# Minibinder variants against Leucine-rich repeat-containing protein 51

Target, Leucine-rich repeat-containing protein 51: MYGPPVDLSFKNLSNVAGALAELPRSLLRPLTTNSKGKYLSCSLRLSNNSLTDLVGLQYTINHFFAQPSKLGWLDLSFNKITCIEPVLCKLKELRVLYLHGNSIWNLSEVDKLRELQHLHTITLHGNLIETSKGYRNYVLSVLPQLKKMDFSGVTRDERVMADIWRSHSTKKTPRSLSVSAE

Starting binder: GSLTPSEFYDYVLSLKNEEERYILRDLFFYIMVEHDVDLAELRRLMAENVGKLSDEGVREFYRWLIRVAAEDPRFAGLDEFFLRLAEERAAAQ

This is the structural model for those sequences.
């Protein structure tokens, strides 16, 4: 399913492509490769580096993984990421995304993850967006598929409230001539 | 009391000892992330590696496992299992 992560954490990376020069860390459960030396895992860990963006992410995933399109778990925690980049939306099978401990400040960045229909777990705590009023409710309203946020299960009450909120926000059109910024 | 997953993960990332940090991160991934956990394998990995943990690491991991066992039926009794490992480790020191 996910398999042991291809672990490229703590490699002092300033860009994702730098990972191509690194060996994944040894794990308690060893990584398995196909005949071409590509990892059968569907999990990537890039935590605890100095990434500011995700330039080269797709290329790096294609390089390491036997089944790049099946990547299901991505850990980008504890970097210097400021934006949720469109490349993440290309990871159609992504189920778990960790972004905690970064520098994301604009709550609307979460809107970009709407297309990830299988995304059921996210972390965003430890970013500036966590201090926004209605932070958790906003994220849950934008991402109705979530089962877990910030390592805490989404309760029935929270889901009911978020669904009510989402119902109200879907009445607004993105092409409205009004200057409403919702 | 017990630790939340976030509290435990933050503790793990604060560790200076790289071997201990990676052991606990790998166990965290297996428990929290993997869909098809082999409980016999998980218990074996815990038993094989408990001696490599600090006293604090054993304590913090146990505190987190209390919550894991309470919240996920797949892991019912895992906290009690690890507590026995921790007691055996202490007796061997």
């Amino acid at each position: 399913m996910y398999g042991p992560p291809v672990d490229l954490s703590f490699k002092n990376l300033s860009n994702v492509a730098g990972a191509l020069a690194e060996l994944p860390r040894s794990l308690l459960r060893p990584l398995t490769t196909n005949s071409k030396g590509k990892y059968l895992s569907c999990s990537l860990r890039l935590s605890n580096n100095s990434l500011t963006d995700l330039v080269g992410l797709q290329y790096t995933i294609n390089h390491f993984f036997a089944q790049p399109s099946k990547l299901g778990w991505l850990d980008l925690s504890f970097n210097k990421i400021t934006c949720i980049e469109p490349v993440l939306c290309k990871l159609k099978e992504l189920r778990v995304l960790y972004l905690h401990g970064n520098s994301i400040w604009n709550l609307s960045e979460v809107d970009k993850l709407r297309e990830l229909q299988h995304l059921h777990t996210i972390t965003l705590h430890g970013n500036l967006i966590e201090t926004s009023k209605g932070y958790r409710n906003y994220v849950l309203s934008v991402l109705p598929q979530l089962k877990k946020m910030d390592f805490s299960g989404v309760t029935r009450d929270e889901r009911v409230m978020a669904d009510i909120w989402r119902s109200h926000s879907t009445k607004k059109t993105p092409r409205s001539l009004s200057v409403s910024a919702e | 009391g017990s630790l939340t997953p976030s509290e435990f993960y933050d503790y793990v990332l604060s560790l200076k000892n790289e071997e201990e940090r990676y052991i606990l991160r790998d166990l965290f991934f297996y428990i929290m992330v993997e869909h098809d956990v082999d409980l016999a394998e998980l218990r074996r990995l815990m038993a094989e590696n408990v001696g490599k943990l600090s006293d604090e690491g054993v304590r913090e991991f146990y505190r987190w496992l209390i919550r894991v066992a309470a919240e996920d039926p797949r892991f019912a009794g895992l906290d009690e299992f690890f507590l026995r490992l921790a007691e055996e480790r202490a007796a061997a020191q």

All structures and binding effects here are computed predictions, so experiments might show something different.

## The binder's second and third helices

What happens with isoleucine in place of Phe29, in the binder's second helix?

Result: The candidate ranks far lower than the starting design, which remains the reference. Phe29 rests against the target's Gly3, Pro5, Ser43 and Trp73, whereas with isoleucine the binder cannot be placed reliably. Isoleucine is also hydrophobic, but it is shorter and branches near the backbone, so it may fit this patch poorly.

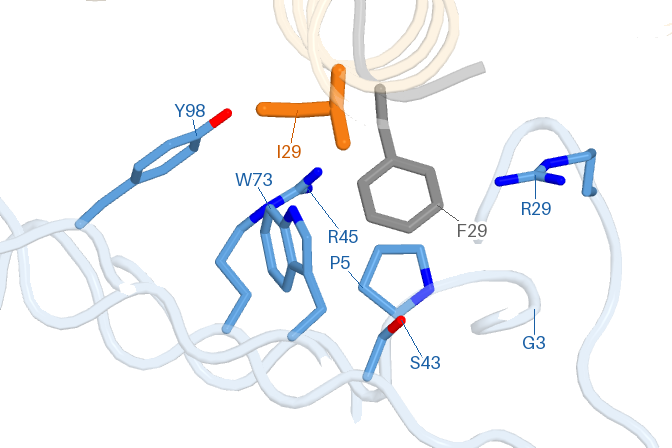
Isoleucine (orange) in place of the binder's Phe29 (gray), with target residues in blue, including Pro5, Ser43 and Trp73. In every panel, a dashed line is a polar contact in that particular model; the text goes by what most predictions agree on, which may be fewer bonds.

How does the binder fare with lysine in place of Val33, one turn along the same helix?

Result: Predicted affinity decreases sharply, and valine stays. Val33 lies against the target's Tyr2 and Trp73, while the lysine candidate yields no dependable model of the complex. A long, charged side chain is probably hard to accommodate beside these aromatic rings.

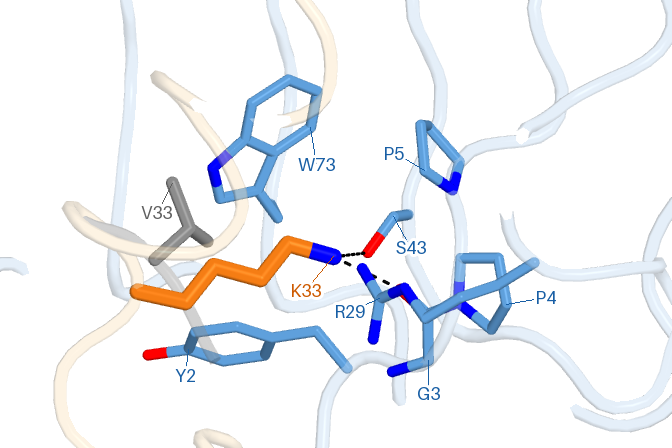
Lysine in place of Val33, with target residues including Tyr2, Pro5 and Trp73.

What is the effect of serine in place of Glu41, in the binder's third helix?

Result: This mutation is predicted to destabilize the complex and is not kept. Glu41 leans on the target's Arg29, but serine makes no lasting target contact, and the binder's Glu34 also loses its packing against the target's Tyr2. Serine's small size may leave this region less well supported.

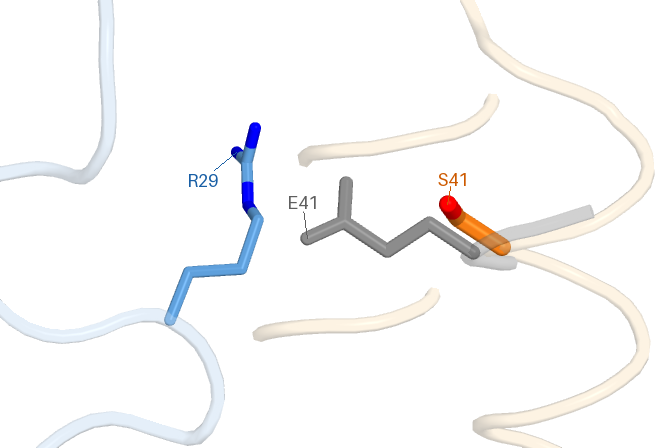
Serine in place of Glu41, with the target's Arg29.

What follows from glutamate in place of Arg21, in the binder's second helix?

Result: The candidate ranks about level with the reference, so Arg21 stays. Packing against the target's Phe10 gives way to a salt bridge with the target's Arg25. Nearby, the binder's Tyr22 shifts its packing from that arginine to the target's Ser26 and Leu27, and the binder's own Arg25 loses a hydrogen bond to the target's Ser47. The gains and losses may cancel.

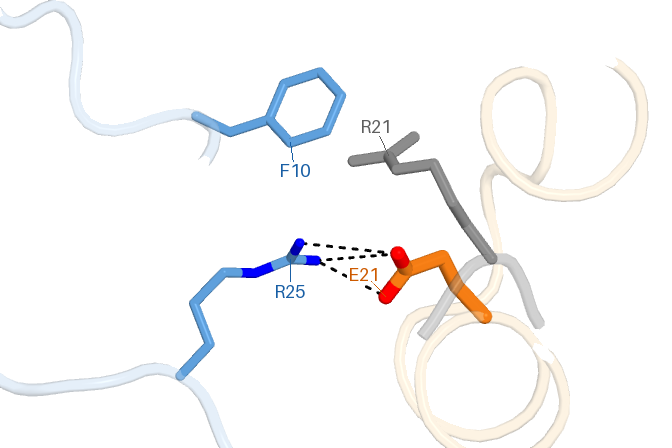
Glutamate in place of Arg21, with the target's Phe10 and Arg25.

How does aspartate in place of Glu41, in the binder's third helix, compare?

Result: Predicted affinity is essentially unchanged, and glutamate is retained. Aspartate keeps the negative charge but, being one carbon shorter, only grazes the target's Arg29. Close packing on that arginine therefore seems dispensable, at least while the charge remains.

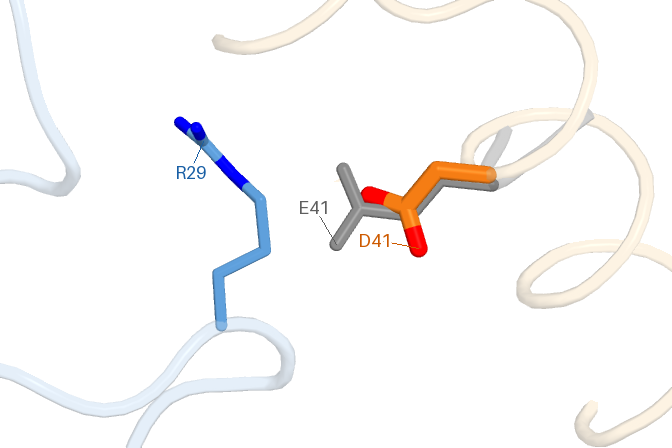
Aspartate in place of Glu41, with the target's Arg29.

## The binder's loop and the helices on either side

What happens with glutamate in place of His35, in the loop after the binder's second helix?

Result: The candidate ranks far higher and becomes the reference. His35 hardly reaches the target's Met1 and Tyr2. Glutamate hydrogen-bonds to the backbone of Met1, lies against Tyr2 and forms a salt bridge with the target's Arg95, although the binder's Phe29 loses contact with the target's Gly3. An acid suits a site beside arginine, but the gain could come either from these contacts or from removing histidine.

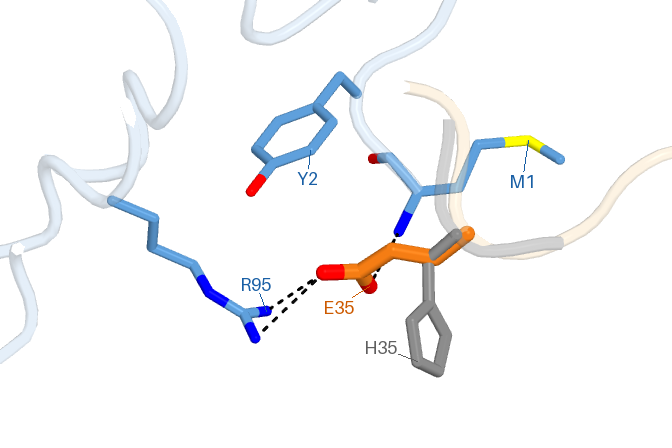
Glutamate in place of His35, with the target's Met1, Tyr2 and Arg95.

What does asparagine in place of Tyr22 do in the binder's second helix?

Result: Predicted affinity increases, and Asn22 joins Glu35 in the reference. Tyrosine packs against the target's Arg25 and hydrogen-bonds to it, while the smaller asparagine only brushes it. Elsewhere, the binder's Glu35 gains a hydrogen bond to the target's Tyr2, and the binder's Pro5 takes over from Ser6 against the target's Phe151. The local contacts do not explain the gain, which may be indirect.

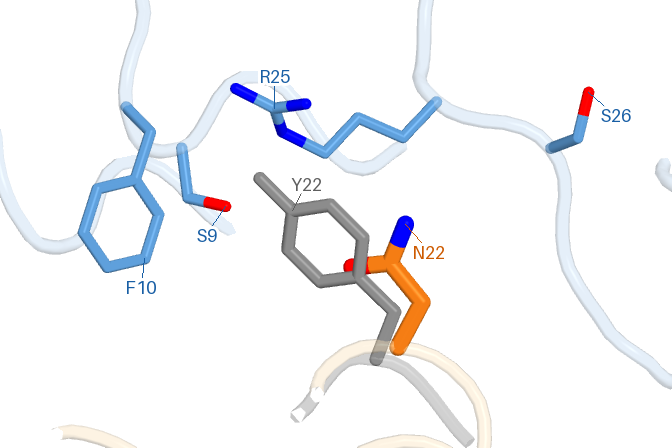
Asparagine in place of Tyr22, with target residues including Phe10, Arg25 and Ser26.

How does the binder respond to lysine in place of Leu45, in its third helix?

Result: By the score this candidate is inferior, so leucine stays. Leu45 touches both Leu28 and Arg29 of the target. Lysine still meets Leu28 and adds a hydrogen bond to its backbone, but loses the Arg29 contact. A positive charge beside a hydrophobic residue and an arginine may cost more than the new bond returns.

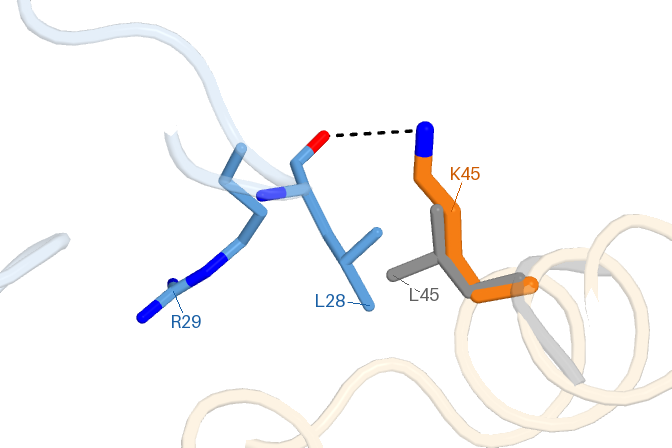
Lysine in place of Leu45, with the target's Leu28 and Arg29.

## The binder's fourth and first helices

What comes of serine in place of Gly57, in the binder's fourth helix?

Result: The ranking is about the same, and the mutation is not carried forward. Neither residue holds a steady contact with the target, which is consistent with a position outside the interface.

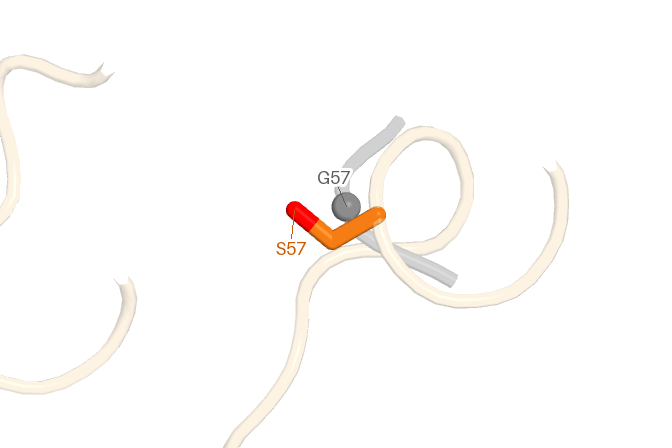
Serine in place of Gly57, with no target residue near enough to be drawn.

What is the effect of arginine in place of Ser6, in the binder's first helix?

Result: The mutation is predicted to stabilize the complex, and Arg6 enters the reference alongside Asn22 and Glu35. Serine only skims the target's His125 and Phe151, whereas arginine lies against His125 and forms a salt bridge with the target's Glu130. The binder's Arg25 also gains a salt bridge with the target's Asp7. Greater reach and a complementary charge are the likely advantages.

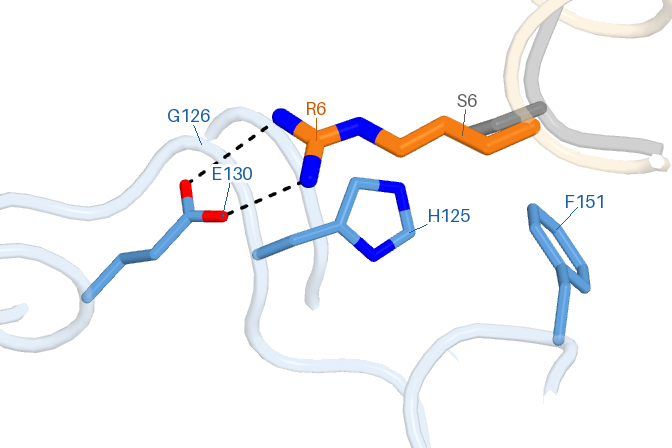
Arginine in place of Ser6, with target residues including His125, Glu130 and Phe151.

How does lysine in place of Leu13, further along that helix, perform?

Result: Predicted affinity holds steady, and the reference keeps leucine. Both side chains rest on the target's Phe78, and the binder's Tyr9 gains a hydrogen bond to the target's His100. The hydrocarbon stem of lysine may stand in for leucine against the ring.

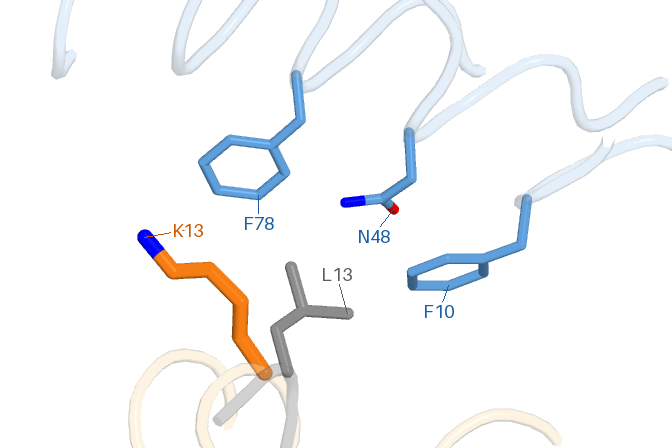
Lysine in place of Leu13, with the target's Phe10, Asn48 and Phe78.

## Around the target's Arg29, Phe151 and Tyr2

What happens with phenylalanine in place of Glu41, in the binder's third helix?

Result: The candidate is comparable to the reference by the score and is not adopted. Like glutamate, the ring sits against the target's Arg29, so this contact does not require a negative charge. The binder's Arg25 loses its salt bridge to the target's Asp7 and its packing on Phe10, but also escapes the like charge of the target's Arg25, which may compensate.

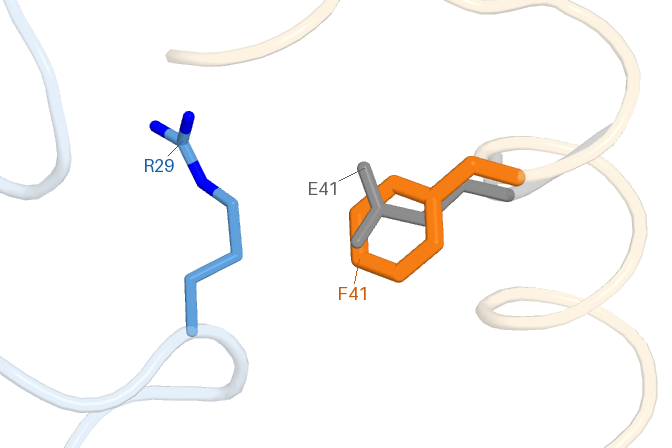
Phenylalanine in place of Glu41, with the target's Arg29.

What does asparagine in place of Tyr9 do in the binder's first helix?

Result: No clear change in predicted affinity follows, and tyrosine stays. Tyr9 contacts the target's His100 and Phe151, while asparagine keeps only Phe151. The binder's Arg25 again loses its contacts with the target's Asp7 and Phe10, along with its closeness to the target's Arg25. An aromatic ring appears to be optional at position 9.

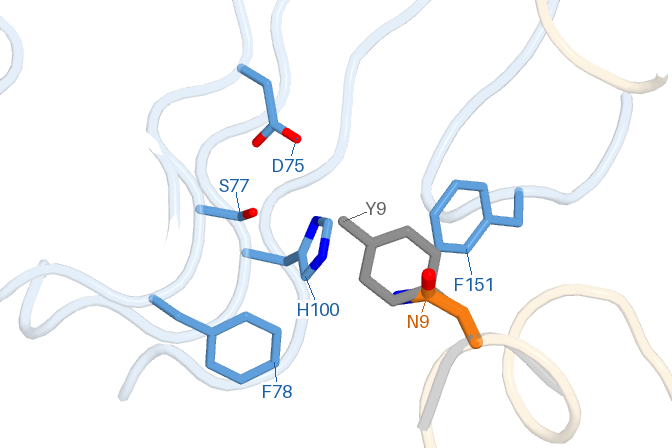
Asparagine in place of Tyr9, with target residues including Asp75, His100 and Phe151.

How does the binder fare with alanine in place of Glu35, in the loop after its second helix?

Result: It ranks about the same, and Glu35 is retained. Alanine gives up the hydrogen bonds to the target's Met1 and Tyr2 and the salt bridge to Arg95, keeping only glancing contact with the first two. This suggests that the earlier large gain owes more to removing histidine than to glutamate's bonds, though the reference has since acquired other mutations.

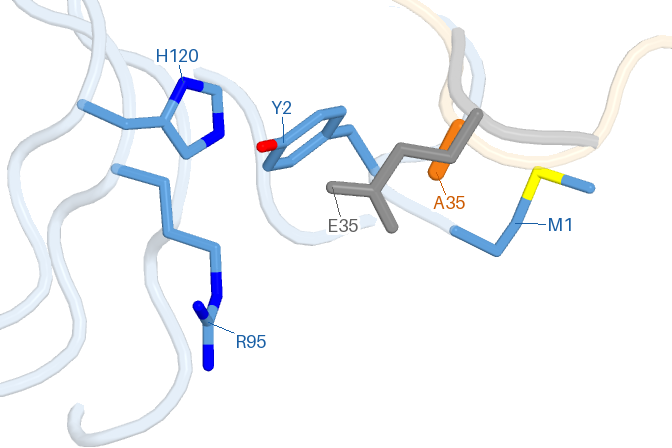
Alanine in place of Glu35, with target residues including Met1, Tyr2 and Arg95.

What does aspartate in place of Glu41 do now that the binder carries Arg6, Asn22 and Glu35?

Result: The complex is predicted to be about as stable as before, so the reference stands. Once more, the shorter acid makes only marginal contact with the target's Arg29, where glutamate packs against it. The mutation is thus tolerated in both backgrounds.

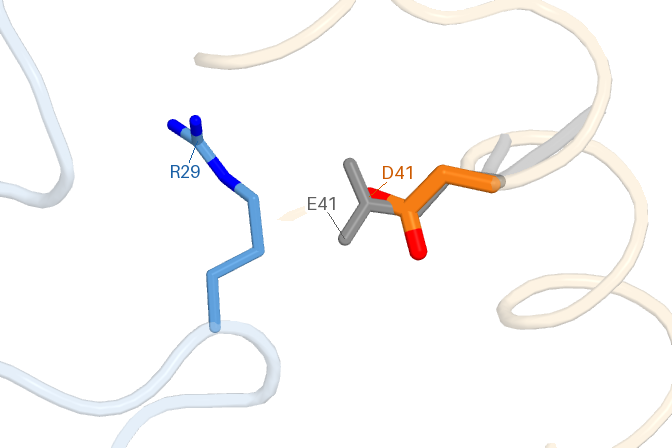
Aspartate in place of Glu41, shown with the target's Arg29.

## Around the target's Phe78, Trp73 and Leu28

What follows from glycine in place of Leu13, in the binder's first helix?

Result: Candidate and reference rank alike, and leucine stays. Contact with the target's Phe78 disappears, as does the hydrogen bond from the binder's Glu35 to the target's Tyr2. Meanwhile, the binder's Tyr9 gains a hydrogen bond to the target's Asp75, and the binder's Phe29 regains the target's Gly3. Either the Phe78 contact contributes little or these shifts offset its loss.

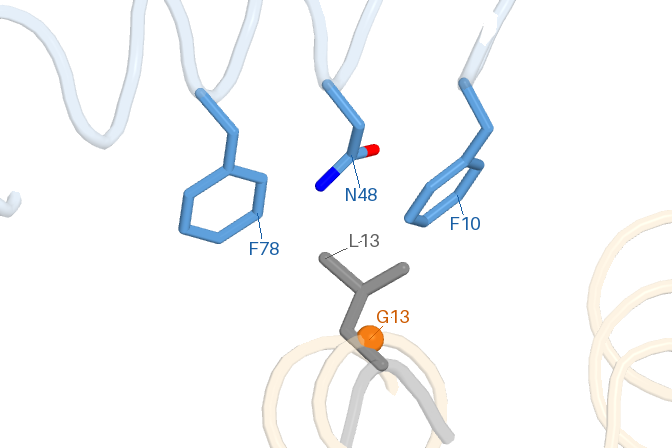
Glycine in place of Leu13, with the target's Phe10, Asn48 and Phe78.

How does methionine in place of Phe29, in the binder's second helix, compare?

Result: Predicted affinity stays roughly the same, and Phe29 is kept. Methionine preserves contact with the target's Pro5 and Trp73 but not Ser43. The binder's Met32 now reaches the target's Phe151, and the binder's Val33 meets the target's Val96 and Tyr98. Flexible, unbranched methionine may fit where isoleucine does not, although the two are tested on different references.

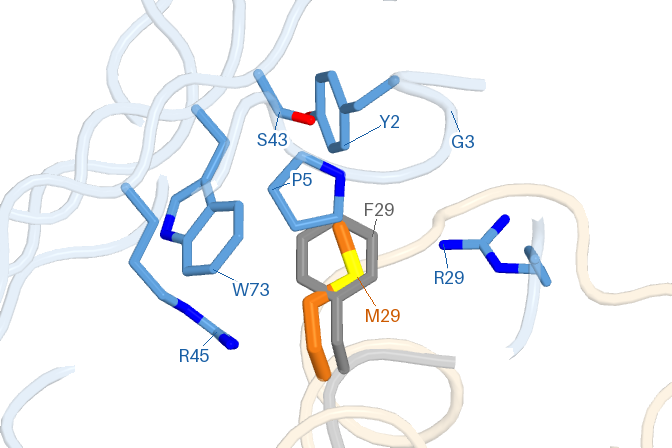
Methionine in place of Phe29, with target residues including Pro5, Ser43 and Trp73.

What is the effect of valine in place of Asn49, in the binder's third helix?

Result: By the score the two designs are on a par, so Asn49 remains. Valine settles against the target's Leu28, which asparagine scarcely reaches, but the binder's Arg25 loses its salt bridge with the target's Asp7. The added hydrophobic contact may simply balance that loss.

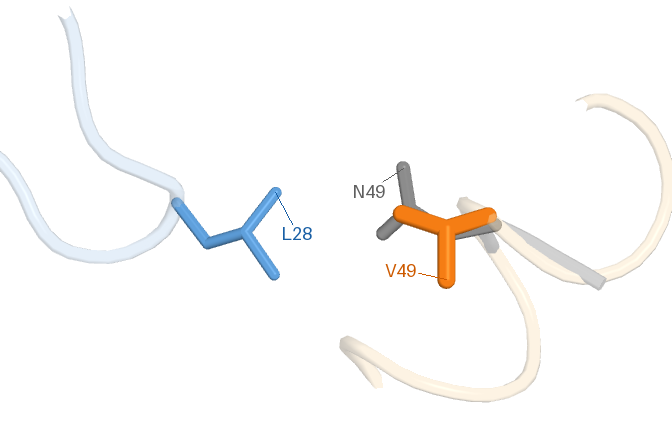
Valine in place of Asn49, with the target's Leu28.

## The interface as a whole

The best design overall carries arginine in place of Ser6, asparagine in place of Tyr22 and glutamate in place of His35. It ranks far higher than the start, and its interface is predicted with confidence.

Final binder: GSLTPREFYDYVLSLKNEEERNILRDLFFYIMVEEDVDLAELRRLMAENVGKLSDEGVREFYRWLIRVAAEDPRFAGLDEFFLRLAEERAAAQ

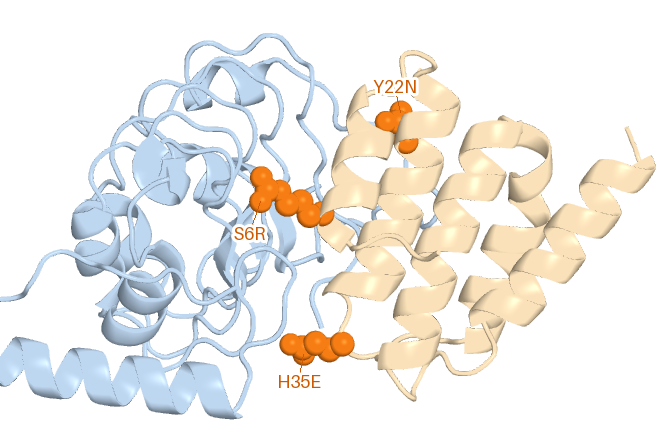
The whole final complex, with the target in pale blue, the binder in pale orange and the side chains that differ from the start as orange spheres.

The predictions favor a binder whose second helix presents hydrophobic side chains to the target's Tyr2, Pro5 and Trp73: phenylalanine or methionine at position 29, and valine at 33. The target's Leu28 is covered by the binder's Ile23, Asp26, Leu27 and Leu45, with leucine preferred to lysine at 45. The binder's Arg25, Phe28, Tyr30 and Glu34 also line the interface, but like positions 23, 26 and 27 they are never varied, so their importance is untested.

Around this core, the predictions favor arginine at binder position 6, within reach of the target's Glu130, and asparagine over tyrosine at 22. Glutamate is strongly preferred to histidine at 35, though alanine serves about as well as glutamate. Position 41 accepts glutamate, aspartate or phenylalanine, and positions 9, 13, 21, 49 and 57 tolerate the mutations tried.

The binder residues to avoid, on these predictions, are above all isoleucine at 29, lysine at 33 and histidine at 35, followed by serine at 41 and lysine at 45.